Designing a nanobody against a cupin from Alphaproteobacteria

Target cupin: MSTKLDKKTSDLAAERKIASHKILLENDEMIVTHWVFKPGEQTGWHLHEMDYMPIQLSEGKLMFEFPDGSTNEIDYVPRTASIIKAPLEHNAINTSNMDVIALEIEFKK

Starting nanobody, numbered sequentially along the chain: QVQLVESGGGLVQAGGSLRLSCAASRRIFDNYDLAWFRQAPGKEREFVAKIRRINGATTYGDSVKGRFTISRDKGKNTVYLQMDSLKPEDTAVYYCAAIHGYPRDNREEYYDYWGQGTQVTVSS

Predicted structure:
Amino acid sequence: MSTKLDKKTSDLAAERKIASHKILLENDEMIVTHWVFKPGEQTGWHLHEMDYMPIQLSEGKLMFEFPDGSTNEIDYVPRTASIIKAPLEHNAINTSNMDVIALEIEFKK
Amino acid sequence: QVQLVESGGGLVQAGGSLRLSCAASRRIFDNYDLAWFRQAPGKEREFVAKIRRINGATTYGDSVKGRFTISRDKGKNTVYLQMDSLKPEDTAVYYCAAIHGYPRDNREEYYDYWGQGTQVTVSS
């Protein structure tokens, strides 16, 4: 029972600010959201129930945390796009010293 | 553009009841989860209750559980907060909010749209 370490890990996530986001477009097919992560900001733990396409507008690093405790850090190149299948639960944190800027396109069907 | 409008706030004595309404645009009501937050003077916004669009499942903040009930009327695109057994500590501006994501917790920063708020004052 490592409760002190578990509390400190939980406290770190609870202390981080949530990255700014704004919906740019929504229709029956998709939601397009603009994200700006200042250094150290996070999405927070969340579940994607829709397939989605992140499109990077800036350089910078995001570290992804997953429920099994694993992490993955990605160093982005602008104008990179990918397709990610739901379901996926994670948290994304800007681990770089610059703003990370991305679009997120979520597909409703 | 105005997409969420709260109403039903007012002055009520401790132990009393009040029902708040949040009229949502059809687009918001059909596509978003709806929630209530409140903000007392000098405090940060506090999560009160959420109702999930898809299945009507409800979640409550610890301070209101058992006293407050969130519900909805699909015909009117309206979400309600029934507040019973009111206490002076429930005095706050109550906000309706909408979210399209599914976060693990209910931090105000996740929410996409907010109403203007309605004042609830509980006197002793």

All structures and binding effects described here are computed predictions, not measurements.

What happens if we change the binder's CDR3 loop from P to S at position 103?

Prediction: The design is predicted to bind more weakly, so the starting nanobody remains our reference, the best design so far. P103 only grazes target W45 and H46, and the variant has no reliable pose. Proline may matter more for loop shape than for contact.

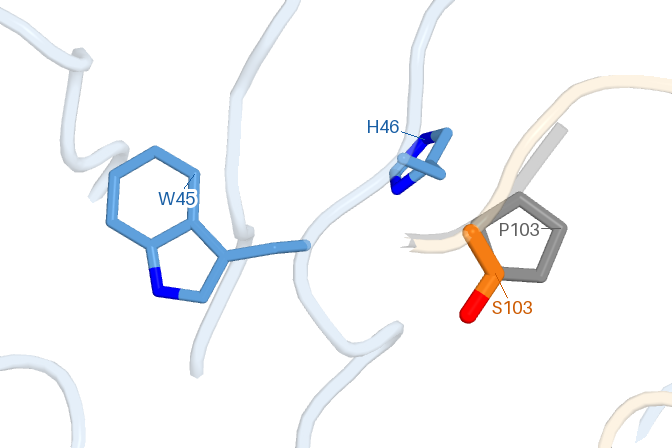
P to S at position 103 near target W45 and H46, with the old side chain gray, the new one orange and target residues blue. These views use one predicted model apiece and draw its polar contacts as dashes; a bond that most other predictions lack is treated as absent in the text.

What about N to T at position 31, in CDR1?

Prediction: Predicted affinity rises, and this becomes the reference. Both side chains brush target E26 and K108, and threonine also reaches target I31, while binder H100 loses its packing against target I23. These small shifts do not clearly explain the gain.

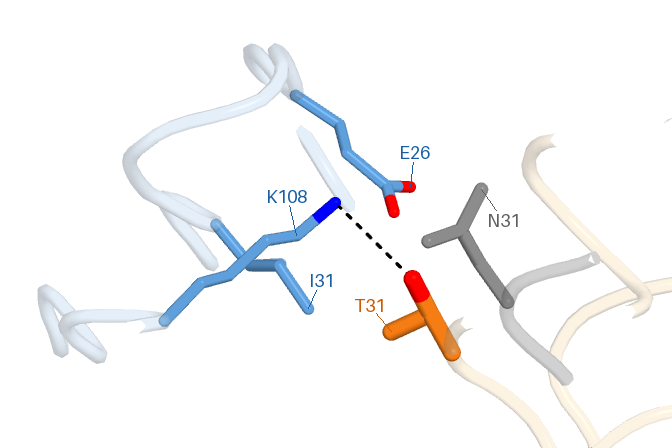
N to T at position 31, with target E26, I31 and K108.

Suppose we combine R to K at position 52 in CDR2 with Y to N at 102, Y to F at 110 and D to M at 112 in CDR3?

Prediction: The design is predicted to bind far worse and cannot be placed with confidence. In the reference, R52 forms a salt bridge with target E49, Y102 lies against target L47 and E49, and Y110 and D112 cover target I18 and I23, respectively. No single substitution can be blamed.

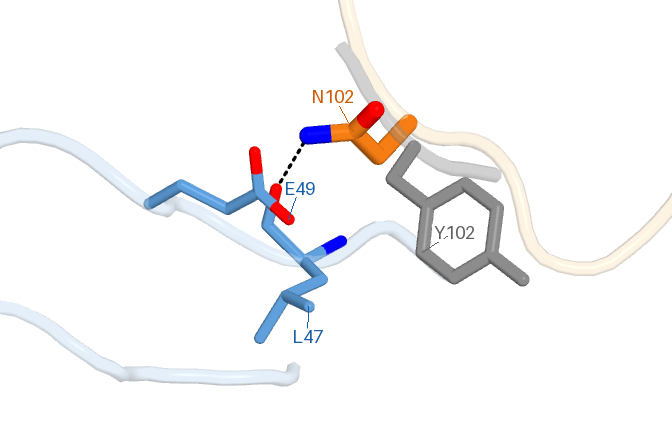
Y to N at position 102, with target L47 and E49.

How does R to K at position 104, in CDR3, fare?

Prediction: Predicted affinity falls sharply, leaving no dependable pose. R104 rests against target W45, hydrogen bonds to it backbone to backbone, and forms a salt bridge with target E89. Lysine keeps the charge, so arginine's flat guanidinium group, well suited to both rings and carboxylates, probably matters.

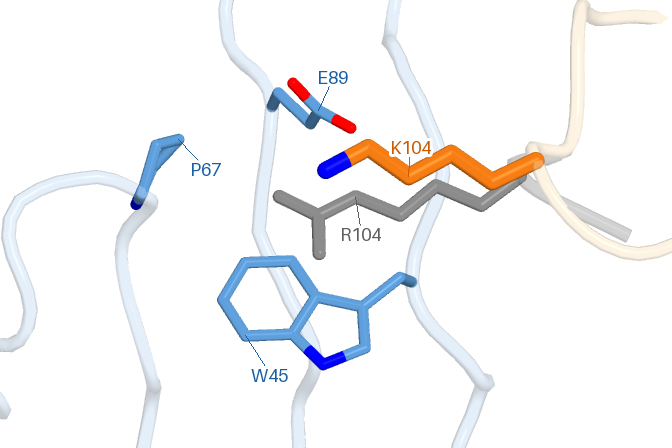
R to K at position 104, overlaid on the reference pose with target W45, P67 and E89.

And R to I at position 104?

Prediction: This too is predicted to weaken binding greatly, with an uncertain pose. Isoleucine offers a nonpolar surface for target W45 but cannot pair with target E89. Apparently neither charge nor hydrophobicity alone replaces arginine.

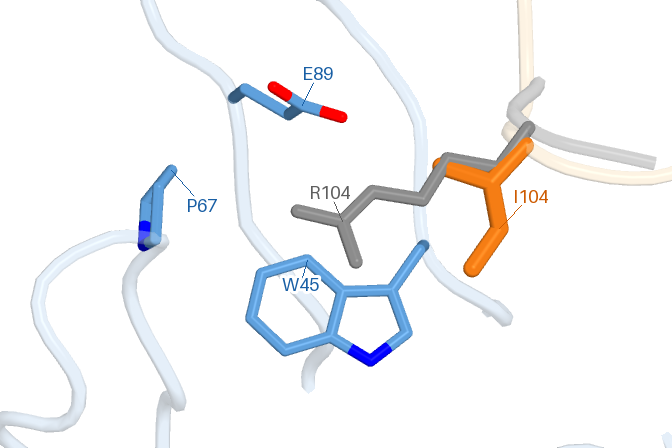
R to I at position 104, overlaid on the reference pose with target W45, P67 and E89.

What does P to S at position 103 do now that the binder carries T31?

Prediction: The design is predicted to bind much more weakly. Serine makes the same faint contact with target W45 and H46 as proline, so the contacts offer no explanation. Lost rigidity may be costly in this version of the loop.

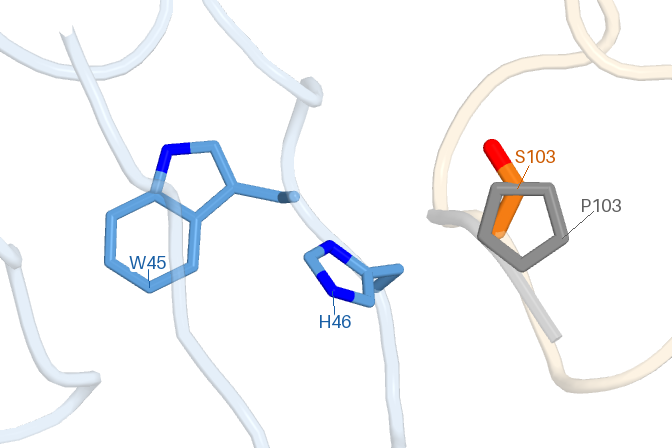
P to S at position 103, beside target W45 and H46.

What follows from Y to S at position 110, further along CDR3?

Prediction: The substitution is predicted to impair binding severely, and no clear pose emerges. Y110 lies against target I18, and serine is probably too small to cover that hydrophobic side chain.

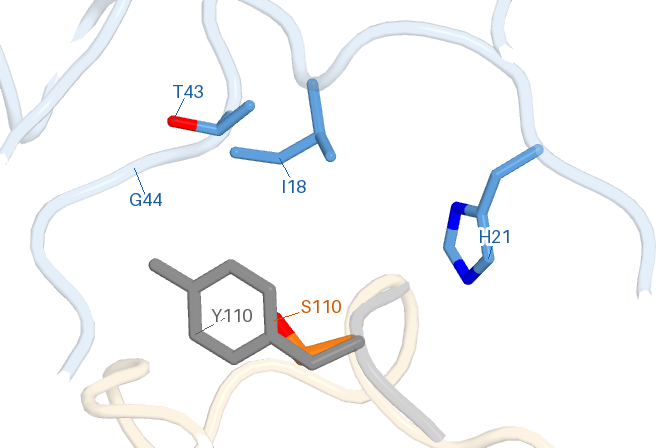
Y to S at position 110, overlaid on the reference pose with target I18, H21, T43 and G44.

How about Y to D at position 110?

Prediction: Predicted affinity again falls steeply, without a trustworthy pose. Aspartate puts a short, charged group where a ring met target I18. Together with the serine result, this suggests a need for a broad packing surface.

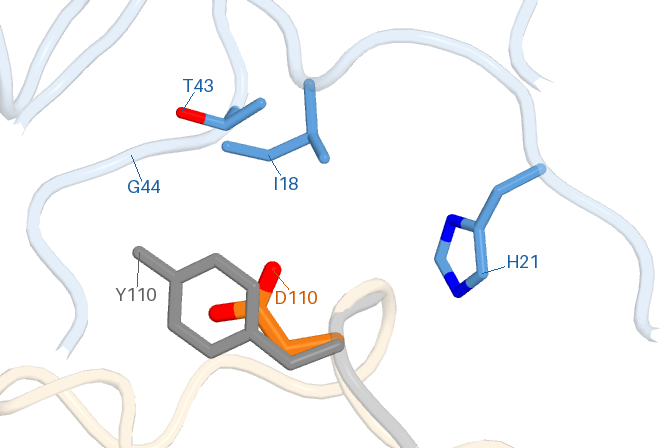
Y to D at position 110, overlaid on the reference pose with target I18, H21, T43 and G44.

What if CDR3 takes Y to D at position 102, R to V at 107, Y to E at 110 and D to G at 112?

Prediction: The design is predicted to bind far worse, and its placement is unresolved. All the replaced residues pack against the target, and R107 also hydrogen bonds to the backbone of target A14 and R16, which valine's side chain cannot do. Lost packing and lost bonds may both contribute.

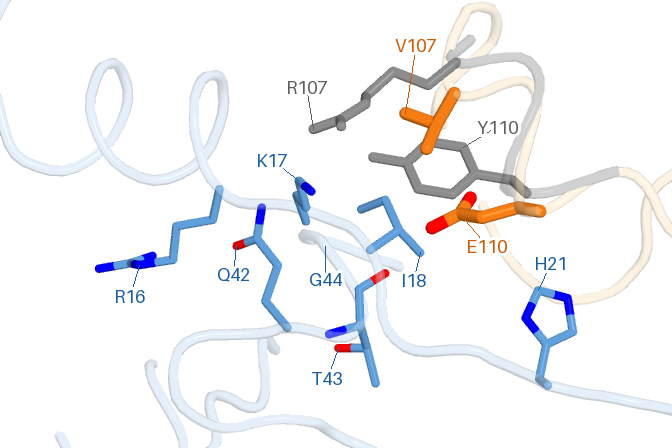
Y to E at position 110 and R to V at 107, overlaid on the reference pose with target residues including R16, I18 and H21.

Across the three loops, what comes of R to N at position 27, I to F at 54, P to G at 103 and Y to Q at 113?

Prediction: The set is predicted to weaken binding greatly. In the reference, R27 leans on target E26 and Y113 on target I23, while I54 and P103 make only glancing contacts. Reduced packing or a floppier CDR3 could be responsible, but there is no reliable pose to inspect.

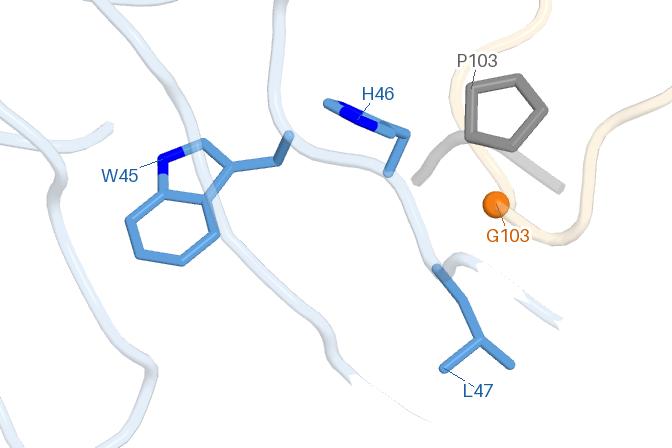
P to G at position 103, overlaid on the reference pose with target W45, H46 and L47.

What do you expect from H to R at position 100 together with P to S at 103?

Prediction: The design is predicted to bind more tightly, and both substitutions join T31 in the reference. H100 packed against target I31 and hydrogen bonded to target E106. The longer, positively charged R100 forms a salt bridge with E106, hydrogen bonds to target T33 and lies against target I23 and I31. Binder Y110 also gains contact with target G44, while S103 still touches only lightly. Since S103 alone was unfavorable on the same reference, arginine appears to drive the gain.

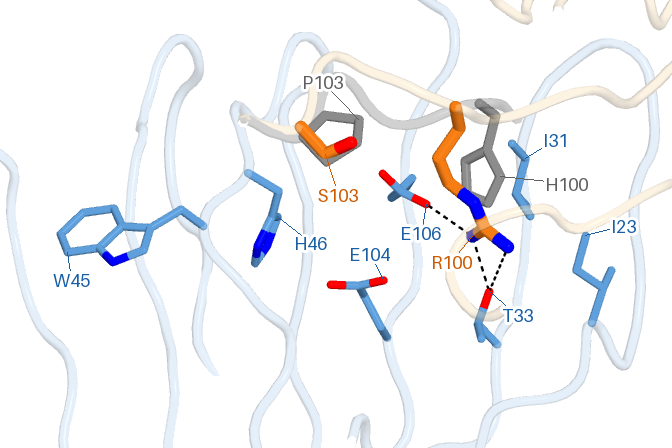
H to R at position 100 and P to S at 103, with target residues including I31, T33, W45 and E106.

Back in CDR1, what is the effect of T to Y at position 31?

Prediction: The design is predicted to bind worse. Tyrosine settles against target K108 but gives up threonine's light contacts with target E26 and I31. A compact, branched side chain may fit this spot better.

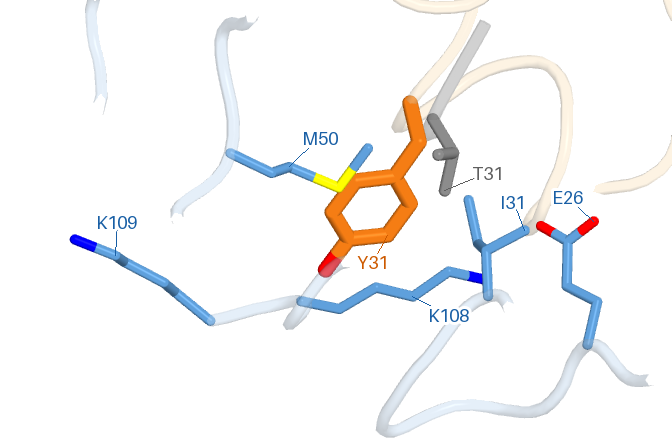
T to Y at position 31, with target residues including E26, I31 and K108.

And next door, Y to F at position 32?

Prediction: Predicted affinity is about unchanged, so the reference keeps Y32. Without the hydroxyl, the ring loses its hydrogen bond to target E26 and rests on target I23 and I31 instead. Binder R27 moves its salt bridge from target D28 to E26, T31 gains a hydrogen bond to target K108, and Y113 loses one to target E26. The exchanges seem to cancel.

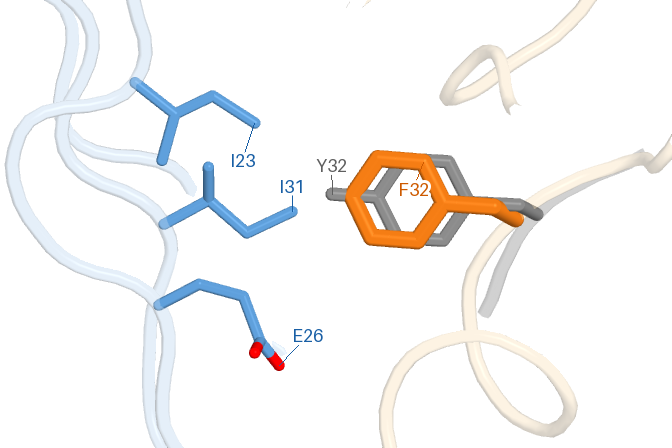
Y to F at position 32, with target I23, E26 and I31.

What happens with I to S at position 99, in CDR3?

Prediction: The substitution is predicted to improve binding and enters the reference. Neither residue steadily contacts the target, but the neighbors rearrange. The backbone hydrogen bond to target L47 passes from binder Y102 to G101, Y102 shifts from target L47 onto H46, and S103 gains a backbone bond to target W45. R100 loses its packing with target I23. Serine probably acts indirectly, letting the loop align better with the target's backbone.

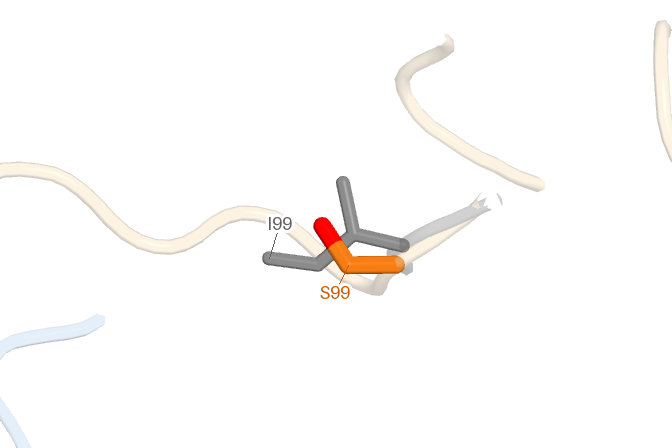
I to S at position 99, with no target residue near enough to draw.

Suppose we make Y to F at position 32, I to A at 54, N to D at 55 and G to S at 101?

Prediction: The combination is predicted to strengthen binding and becomes the reference. F32 contacts target I23, E26 and I31, with the same neighboring shifts as before. A54 has less contact with target E49 than isoleucine had, and binder R52 loses its salt bridge there. Position 55 still makes no lasting contact, and S101 keeps the backbone bond to target L47. F32 alone was neutral earlier, and the contacts do not reveal the source of the gain.

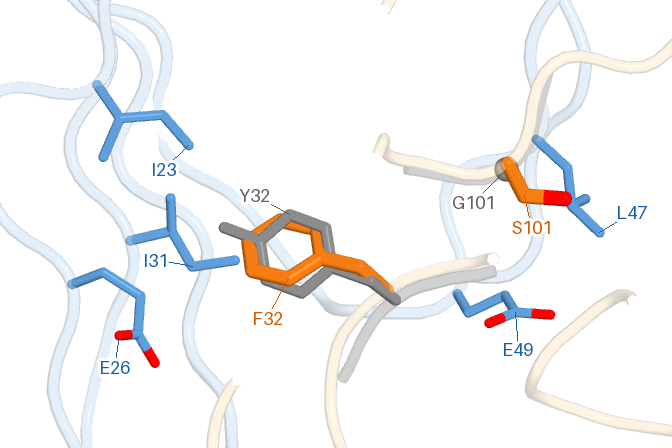
Y to F at position 32 and G to S at 101, with target I23, E26, I31, L47 and E49.

How does R to N at position 100 fare alongside S to L at 101?

Prediction: Predicted affinity falls a long way. N100 has only a hydrogen bond to target E106 in place of the salt bridge, and none to target T33. L101 lies against target H46, and the backbone bonds revert to binder Y102 and R104. Binder D33 also comes near target E49, a like charge. Either substitution could be responsible.

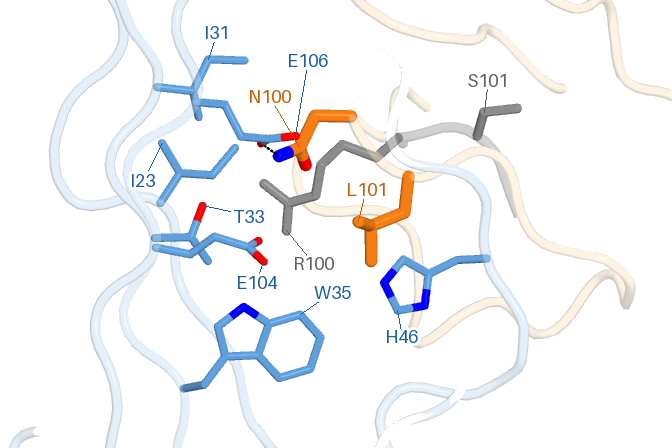
R to N at position 100 and S to L at 101, with target residues including I31, T33, H46 and E106.

What about F to Y at position 32, R to K at 53, A to I at 54 and S to K at 101?

Prediction: The design is predicted to bind much worse. Y32 regains its hydrogen bond to target E26, I54 meets target E49, and K101 forms salt bridges with target E104 and E106. However, position 101 loses its backbone bond to target L47, position 53 loses its salt bridge to target E49, and binder D33 approaches that same acid. The new charge pairs apparently cannot offset the disruption, though the individual effects are not separable.

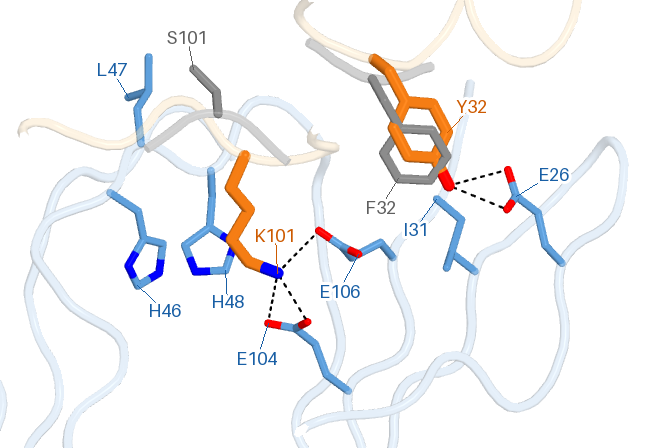
S to K at position 101 and F to Y at 32, with target residues including E26, L47, E104 and E106.

The best design overall carries T31, F32, A54, D55, S99, R100, S101 and S103. It has a confidently modelled interface and is predicted to bind far more tightly than the starting nanobody.

Its sequence: QVQLVESGGGLVQAGGSLRLSCAASRRIFDTFDLAWFRQAPGKEREFVAKIRRADGATTYGDSVKGRFTISRDKGKNTVYLQMDSLKPEDTAVYYCAASRSYSRDNREEYYDYWGQGTQVTVSS

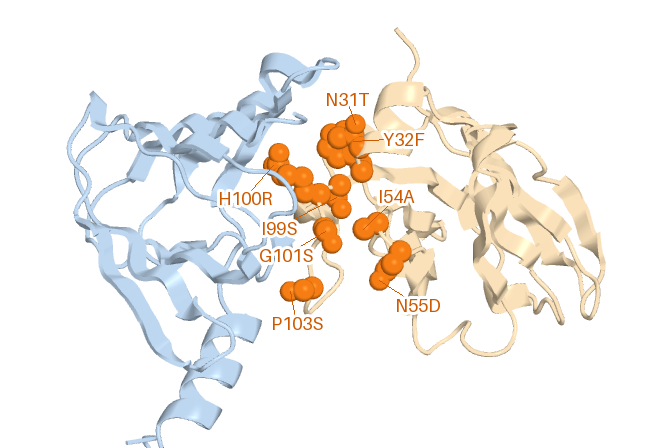
The final complex, with the target pale blue, the binder pale orange and the substituted side chains as orange spheres.

So what does this target want from a binder? The predictions favor an interface carried mainly by CDR3, with arginine at 100 for target T33 and E106, arginine at 104 for target W45 and E89, and a broad ring such as tyrosine at 110 for target I18. They favor small residues at 99 and 101, in a loop whose backbone pairs with target W45 and L47. Binder R53, Y102, R107 and D112 seem worth keeping, though they were changed only in groups. In CDR1, threonine is preferred at 31, and either phenylalanine or tyrosine serves at 32. The predictions argue against replacing R104, putting short polar residues at 110, adding bulk at 31 and, less certainly, placing large side chains at 101.